# Notebook: a minibinder for bacterial arsenate reductase

The target is arsenate reductase from Bacteria, an enzyme that helps cells detoxify arsenic by reducing arsenate to arsenite.

Target sequence: MTGCAGSPLLTVTIYHNPRCSKSRETLQILVDDGYQPTVVEYLKTPPPAKKLEELLGMLGMEPRDLMRRKEAAYGENGLNDPDLSREALIKAMVENPILIERPIVVHGDRAALGRPPESVRDIL

The binder is a 64-residue minibinder.

Starting design: NLEAIFGPYDADDDPPLSRATQFEVERRLGPLYERLSKFHFYVLYNRVAAEIEAEYKPIFEAAQ

Predicted structure:
């Protein structure tokens, strides 16, 4: 018996869009695995730039790796321009949260993108 | 307004069945949004979405 005695529960957070089937399936995996995640409605309350930097670091992603490049907002904001700074790309996600790929699951200091949904088990 | 509660439409689930299911779930559950924690609300969302999809799927298939 290791890891349970006297240890605090690690928090699980999901950046959730209920209209996205992969986001719903990922939430269900967390529930089925015994977690009660904190749900972040990132479309209503966009993560600030500092939080997005933290998420990108935990995911091991560059900003465009976390973007939904097929969204109209991507082209409308000219985000394919290679001269755009990292800061500009992150600001675009704060201002246009529809660009943010979902769901993102955070467990302690680890994060995973639920695409496919089952991959989040790697960090639980 | 449902968009104010649930956010802008997201094209990932754009088939007519998925759109109809989402609209009906949100119409039924919108009044509960402020009465439940976000976690419990979206667990309920998942359950109701599955139930409505099962109800609607035969109807949509019969209309083909």
């Amino acid at each position: 018996m290791t890891g349970c005695a006297g240890s605090p529960l690690l928090t699980v957070t999901i950046y959730h869009n209920p209209r996205c089937s992969k986001s719903r399936e990922t939430l269900q995996i967390l529930v089925d695995d015994g977690y009660q995640p904190t749900v972040v409605e990132y479309l209503k309350t966009p993560p600030p730039a500092k939080k997005l930097e933290e998420l990108l670091g935990m995911l091991g992603m560059e900003p465009r790796d976390l973007m939904r490049r097929k969204e109209a907002a991507y082209g409308e904001n000219g985000l394919n321009d290679p001269d755009l700074s990292r800061e500009a790309l992150i600001k675009a996600m704060v201002e246009n949260p529809i660009l943010i790929e979902r769901p993102i699951v955070v467990h302690g200091d680890r994060a995973a993108l639920g695409r496919p949904p089952e991959s989040v088990r790697d960090i639980l | 307004n449902l968009e104010a509660i649930f956010g802008p439409y997201d094209a990932d689930d754009d088939p007519p069945l998925s759109r109809a299911t989402q609209f009906e779930v949100e119409r039924r559950l919108g009044p509960l949004y402020e009465r439940l924690s976000k976690f419990h609300f979206y667990v309920l969302y998942n359950r109701v979405a599955a139930e409505i999809e099962a109800e609607y799927k035969p109807i949509f298939e019969a209309a083909q």

All structures and binding outcomes here are computed estimates, and only experiments could confirm them.

In the starting model, a binder loop and three helices cover a strongly basic patch of the target. In the loop, the backbones of Gly7 and Pro8 hydrogen-bond to target Arg19, while Asp10 and Asp12 form salt bridges with target arginines, including Arg102. In helix 2, Gln22 and Glu26 hold Arg19, and Tyr33 meets target Glu41 and Lys44. In helix 3, Lys38 pairs with Glu41, Phe39 fills a pocket of target Val31, Gln36 and Pro37, Tyr42 spans His16 to Glu41, and Tyr45 and Asn46 reach Arg24. This is the first working design.

## Q22H and K38L

The Q22H and K38L mutant spares predicted affinity for the target, so the working design stays. In helix 2, His22 keeps the contacts of Gln22 with target Arg19 and adds a hydrogen bond to Arg24. In helix 3, Leu38 still lies against target Glu41 but, being uncharged, loses the salt bridge made by Lys38. The gain and loss may offset each other.

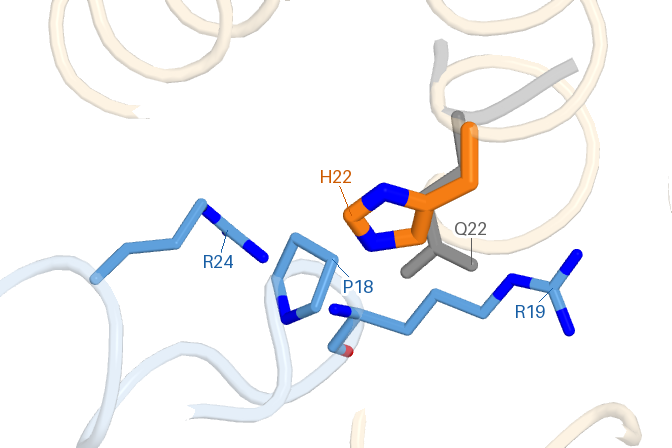
Close-up of Q22H, with the old side chain in gray, the new one in orange and target residues Pro18, Arg19 and Arg24 in blue. Only one of the repeated predictions is pictured each time, with dashes for its possible hydrogen bonds; the discussion ignores those that don't recur across predictions.

## Y9F and A49Y

Here's the takeaway for Y9F and A49Y: binding is predicted to improve, and this mutant becomes the working design. In the loop, Phe9 lies more firmly against target Arg19 than Tyr9 did. Near the end of helix 3, Ala49 touches nothing, whereas Tyr49 stacks against target Arg24 and hydrogen-bonds to it. The larger aromatic side chain probably helps, though the two replacements are not separated.

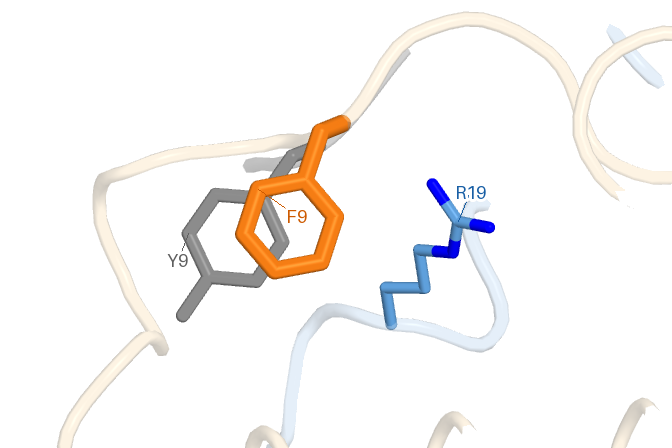
Close-up of Y9F beside target Arg19.

## D10N, K38R and F39L

With D10N, K38R and F39L, the overall complex is modelled as just as tightly bound, and the working design stays. Asn10 loses the loop's contacts with target Asn17, Arg68 and Arg102, and neighboring Asp12 loses its salt bridges too. In helix 3, Arg38 pairs with target Glu41, and Leu39 gives up Val31 but gains Val39. The contacts don't explain why such losses cost so little.

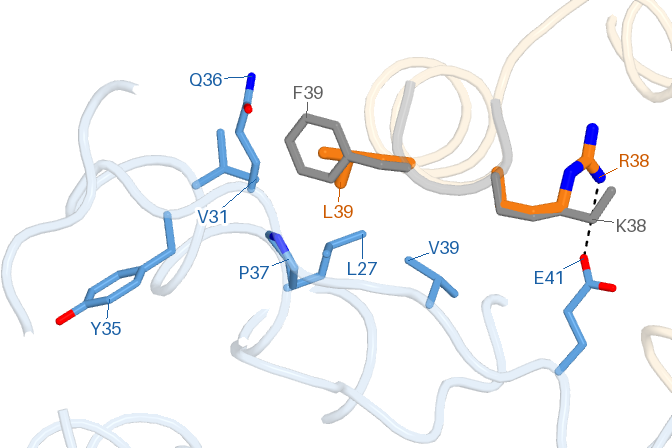
Close-up of F39L and K38R near target residues Leu27, Val31, Tyr35, Gln36, Pro37, Val39 and Glu41.

## A4E, I5L and A11R

The A4E, I5L and A11R form of the binder is predicted to grip the target just as tightly, so the working design stays. In helix 1, Glu4 remains at the edge of target Lys44, and the backbone of residue 5 still hydrogen-bonds to that lysine. Arg11, in the loop, finds no steady partner, as Ala11 did not. With so little changed locally, an even result seems reasonable.

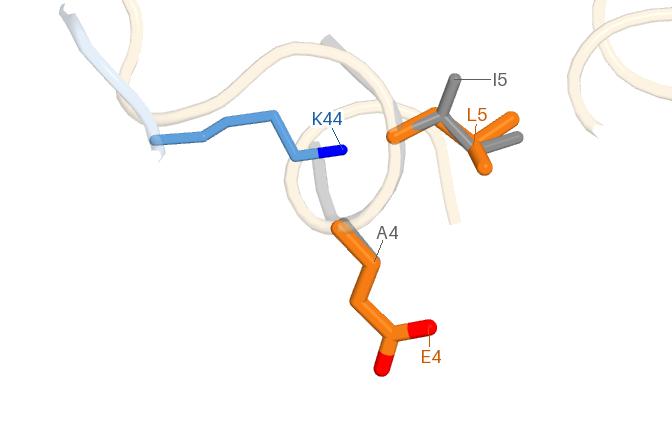
Close-up of I5L and A4E beside target Lys44.

## E26N and N46Q

Following E26N and N46Q, the binder–target complex shows impaired predicted binding, and the working design stays. In helix 2, neutral Asn26 cannot replace the salt bridge between Glu26 and target Arg19. In helix 3, the longer Gln46 still rests on target Arg24 but loses the hydrogen bond to its backbone. Either loss could contribute.

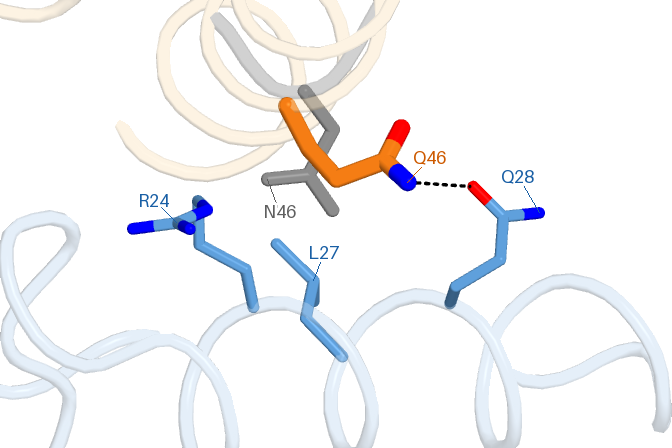
Close-up of N46Q near target residues Arg24, Leu27 and Gln28.

## L2P, A11R and G30L

In our computational screen, L2P, A11R and G30L together are predicted to strengthen binding, and this mutant becomes the working design. This time the loop's Arg11 hydrogen-bonds to the backbone of target Lys70 and lies against Glu71, whose opposite charge plausibly suits it. Pro2, in helix 1, stays at the fringe of target Arg19, and Leu30, in helix 2, has no steady contact. Their shares of the gain remain unknown.

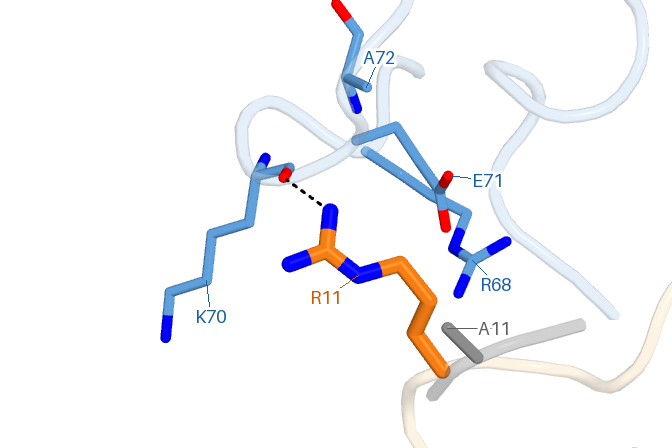
Close-up of A11R near target residues Arg68, Lys70, Glu71 and Ala72.

## I5Y, Q22E and E26Y

The I5Y, Q22E and E26Y mutant compromises predicted affinity for the target, so the working design stays. In helix 2, Glu22 gains a salt bridge with target Arg19, but Tyr26 loses the one that Glu26 made. Tyr5, in helix 1, keeps only a marginal contact with target Lys44. The new charge pair apparently does not make up for the other changes.

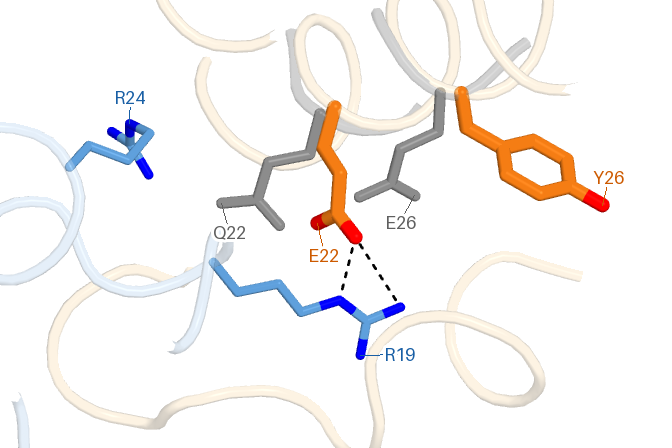
Close-up of Q22E and E26Y near target residues Arg19 and Arg24.

## Q22T, E26K and Y49D

Here's the takeaway for Q22T, E26K and Y49D: binding is predicted to deteriorate sharply, and the working design stays. The model no longer places this mutant reliably, so its new contacts cannot be read. In the working design, Gln22 and Glu26 hold target Arg19, and Tyr49 covers Arg24. Lys26 would bring positive charge towards an arginine, a likely source of repulsion.

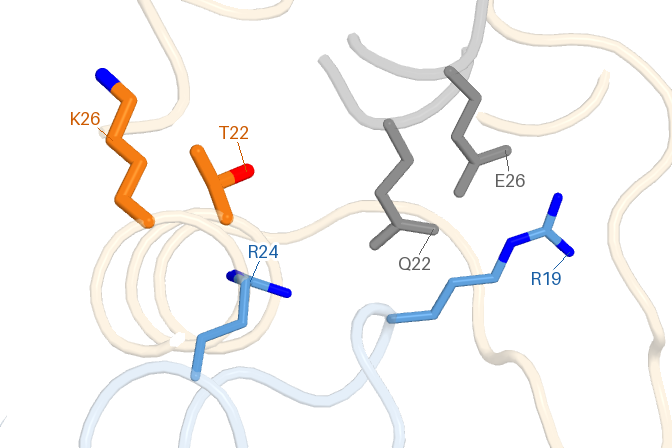
Close-up of Q22T and E26K laid onto the earlier design's pose, with target residues Arg19 and Arg24.

## P2V, A4L and F39W

With P2V, A4L and F39W, the overall complex seems more loosely bound in the prediction, and the working design stays. In helix 3, Trp39 keeps the contacts of Phe39 with target Val31, Gln36 and Pro37. Val2 and Leu4, in helix 1, remain peripheral, while nearby Phe6 loses its contact with Arg19. The larger Trp39 may fit less comfortably, but the contacts don't settle it.

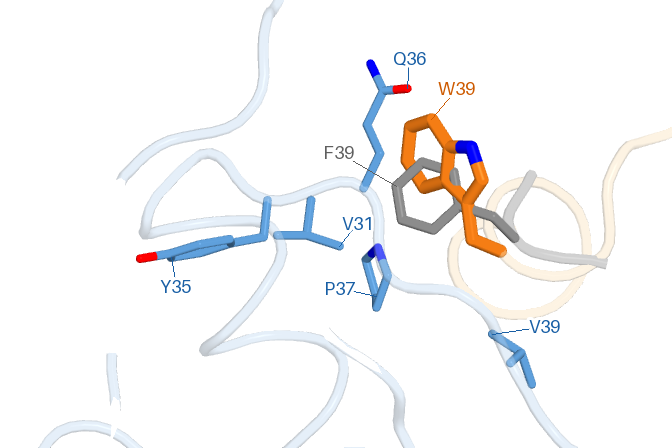
Close-up of F39W near target residues Val31, Tyr35, Gln36, Pro37 and Val39.

## F6Y, D10W and D13L

The F6Y, D10W and D13L form of the binder is predicted to grip the target far less tightly, so the working design stays. The whole pose shifts. Tyr6 loses the contacts of Phe6 with target Pro18 and Arg19, Trp10 cannot form the salt bridges of Asp10 with Arg68 and Arg102, and Leu13 loses the hydrogen bonds to Ser21. Removing two acids beside a basic surface is a plausible cause.

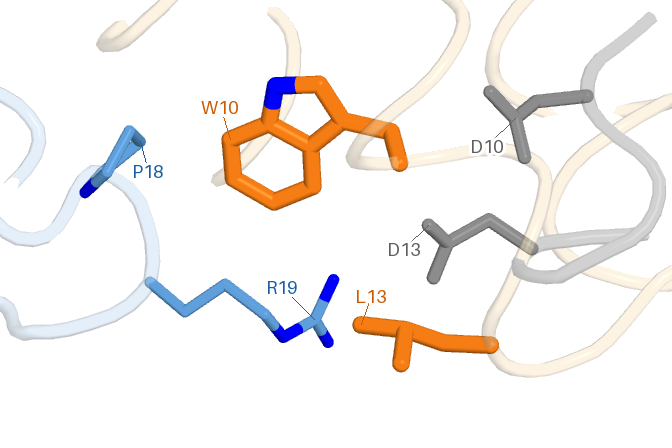
Close-up of D10W and D13L, with the old binder laid onto the new pose, near target residues Pro18 and Arg19.

## F6H and Y42I

Following F6H and Y42I, the binder–target complex shows severely impaired predicted binding, and the working design stays. No dependable placement emerges, so the new contacts stay unknown. Before the change, Phe6 covers target Pro18 and Arg19, while Tyr42, in helix 3, rests on His16, Pro18 and Val39 and hydrogen-bonds to Glu41. Isoleucine has neither the ring nor the hydroxyl of Tyr42, which may matter here.

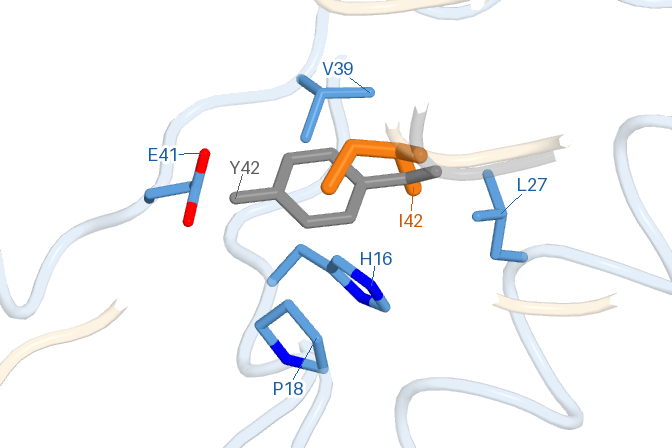
Close-up of Y42I near target residues His16, Pro18, Leu27, Val39 and Glu41.

## D12Q, E26Y and Y45I

In our computational screen, D12Q, E26Y and Y45I together are predicted to weaken binding greatly, and the working design stays. Neutral Gln12 loses the loop's salt bridges with target Arg68 and Arg102. Tyr26 leans on Arg19 without the charge pairing of Glu26, and Ile45, in helix 3, leaves Pro18 and Arg24 uncovered. The loss of two acids is a likely contributor, but no single replacement can be blamed.

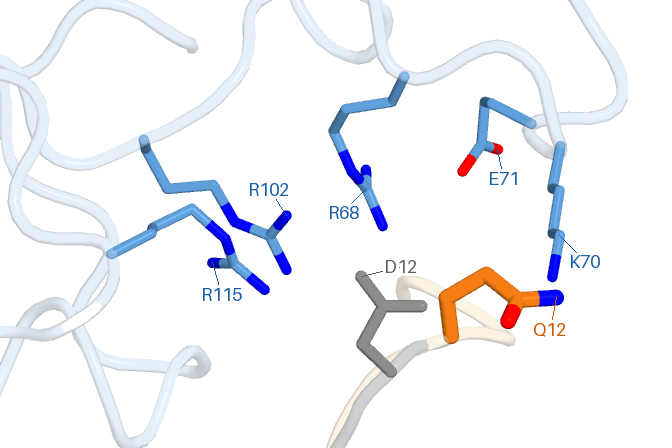
Close-up of D12Q near target residues Arg68, Lys70, Glu71, Arg102 and Arg115.

## E26L, F39D and V43L

The E26L, F39D and V43L mutant strongly compromises predicted affinity for the target, so the working design stays. Leu26 loses the salt bridge with target Arg19. In helix 3, Asp39 keeps only a hydrogen bond to Gln36, and Leu43 presses more fully on Leu27 and Val31. A charged side chain probably suits the greasy pocket of Phe39 poorly.

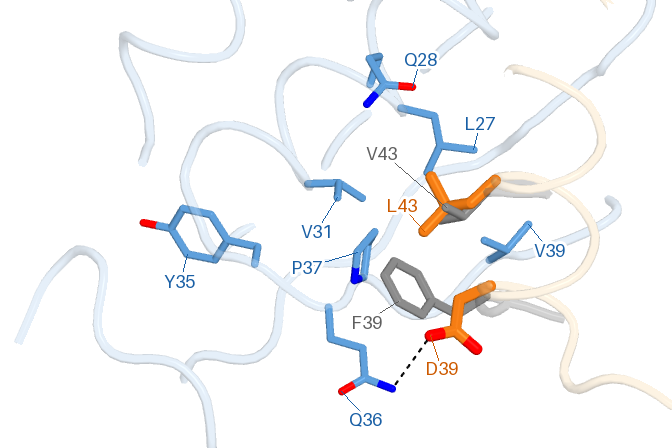
Close-up of F39D and V43L near target residues Leu27, Gln28, Val31, Tyr35, Gln36, Pro37 and Val39.

## F9Y and R28Q

Here's the takeaway for F9Y and R28Q: binding is predicted to hold steady, and the working design stays. Tyr9 rests on target Arg19 much as Phe9 does, and residue 28, in helix 2, has no steady target contact in either form. The shared aromatic ring may be what counts at position 9.

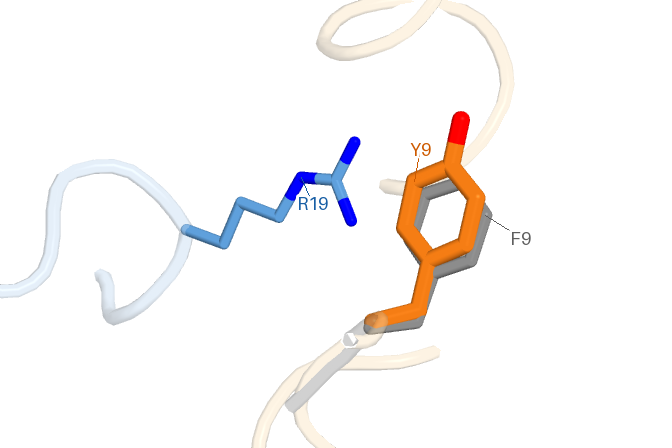
Close-up of F9Y beside target Arg19.

## G7R, R11F and E26L

With G7R, R11F and E26L, the overall complex seems more loosely bound in the prediction, and the working design stays. Arg7 loses the backbone hydrogen bond of Gly7 to target Arg19, Phe11 leaves Lys70 and Glu71 for Arg19, and Leu26 drops its salt bridge. Placing Arg7 near a basic patch may add repulsion.

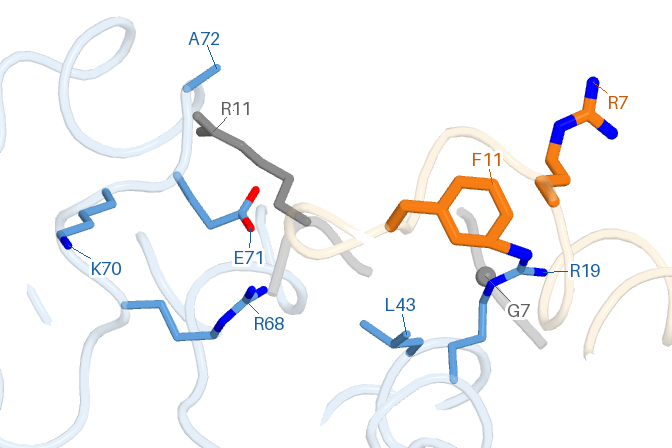
Close-up of R11F and G7R near target residues Arg19, Leu43, Arg68, Lys70, Glu71 and Ala72.

## P8V, Q22Y and Y33W

The P8V, Q22Y and Y33W form of the binder is predicted to grip the target less tightly, so the working design stays. Tyr22 retains the contacts of Gln22 with target Arg19. Val8 holds Ile98 only loosely, and Trp33, in helix 2, loses the hydrogen bonds of Tyr33 to Glu41 and Lys44. The missing hydroxyl of Tyr33 is one plausible reason.

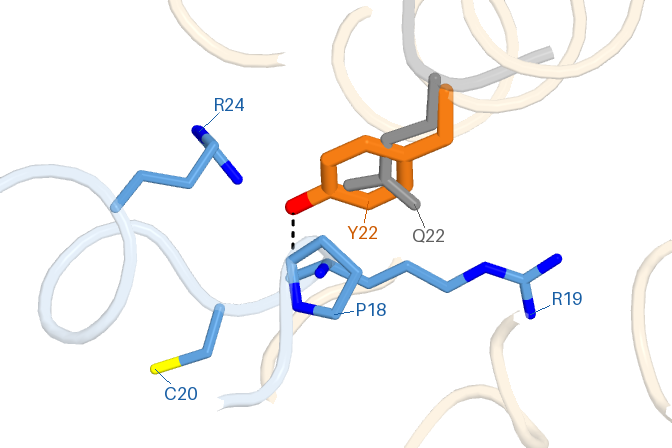
Close-up of Q22Y near target residues Pro18, Arg19, Cys20 and Arg24.

## D10Y, R11F and Y42F

Following D10Y, R11F and Y42F, the binder–target complex shows severely impaired predicted binding, and the working design stays. Tyr10 loses the salt bridges with target Arg68 and Arg102, and Phe11 loses Lys70 and Glu71. Phe42 keeps the packing of Tyr42 but not its hydrogen bond to Glu41. Lost charge pairing in the loop probably contributes.

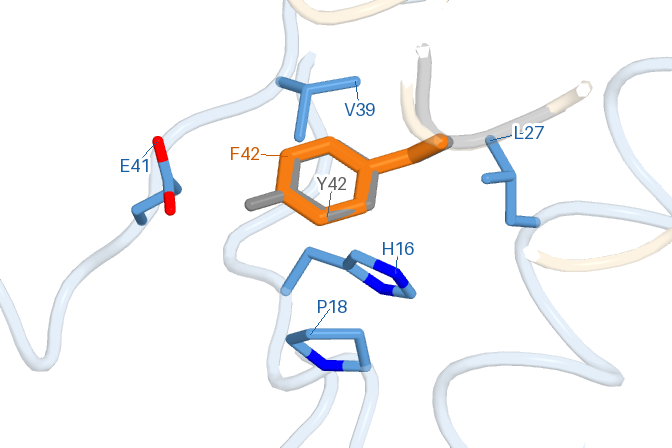
Close-up of Y42F near target residues His16, Pro18, Leu27, Val39 and Glu41.

## D12E and Y42K

In our computational screen, D12E and Y42K together are predicted to weaken binding, and the working design stays. Glu12 keeps the charge of Asp12 but loses its salt bridges with target Arg68 and Arg102. Lys42 pairs with Glu41 yet gives up Val39. The different length of Glu12 may upset the loop, where Asp10 also loses Asn17.

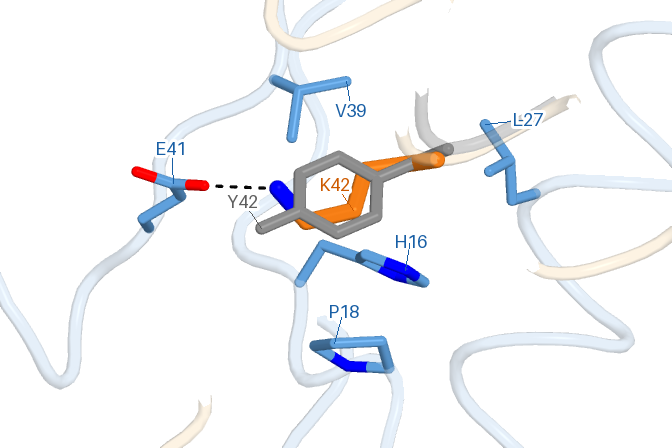
Close-up of Y42K near target residues His16, Pro18, Leu27, Val39 and Glu41.

## The final design

The best design is the mutant that combines Y9F and A49Y with L2P, A11R and G30L. It is predicted to bind far better than the starting design.

Final design: NPEAIFGPFDRDDDPPLSRATQFEVERRLLPLYERLSKFHFYVLYNRVYAEIEAEYKPIFEAAQ

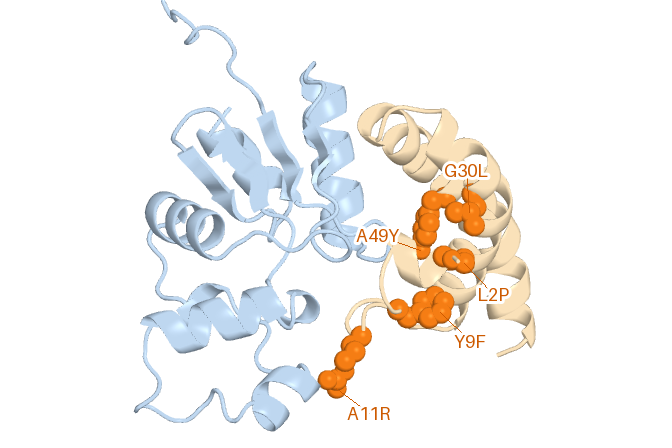
The whole final complex, with the target in pale blue, the binder in pale orange and the side chains that differ from the start as orange spheres.

## What this target wants from a binder

The predictions favor acids facing the target's arginines. Glu26 is the steadiest case: every mutant that replaces it fares worse, though always alongside other changes. Asp10, Asp12 and Asp13 also look worth keeping, with some doubt, since D10N is tolerated in one combination and Asp12 loses salt bridges in some mutants that hold steady.

Helix 3 favors aromatic side chains. Tyr42 and Tyr45 cover Pro18 and its neighbors, and Tyr49 suits Arg24. Position 39 wants a hydrophobic side chain of moderate size: leucine is tolerated, while tryptophan and aspartate appear only in weaker mutants. Asn46 seems better left alone.

Elsewhere, position 9 accepts phenylalanine or tyrosine against Arg19, and Phe6 looks valuable beside it. Arg11 suits Lys70's backbone and Glu71 when it reaches them. Position 22 is more forgiving, since histidine is tolerated, and position 38 accepts leucine or arginine. What to avoid, on these predictions, is positive charge near Arg19, bulky aromatics in place of Asp10, and charge in the pocket of Phe39. Most of these lessons come from combined replacements, so each deserves testing alone.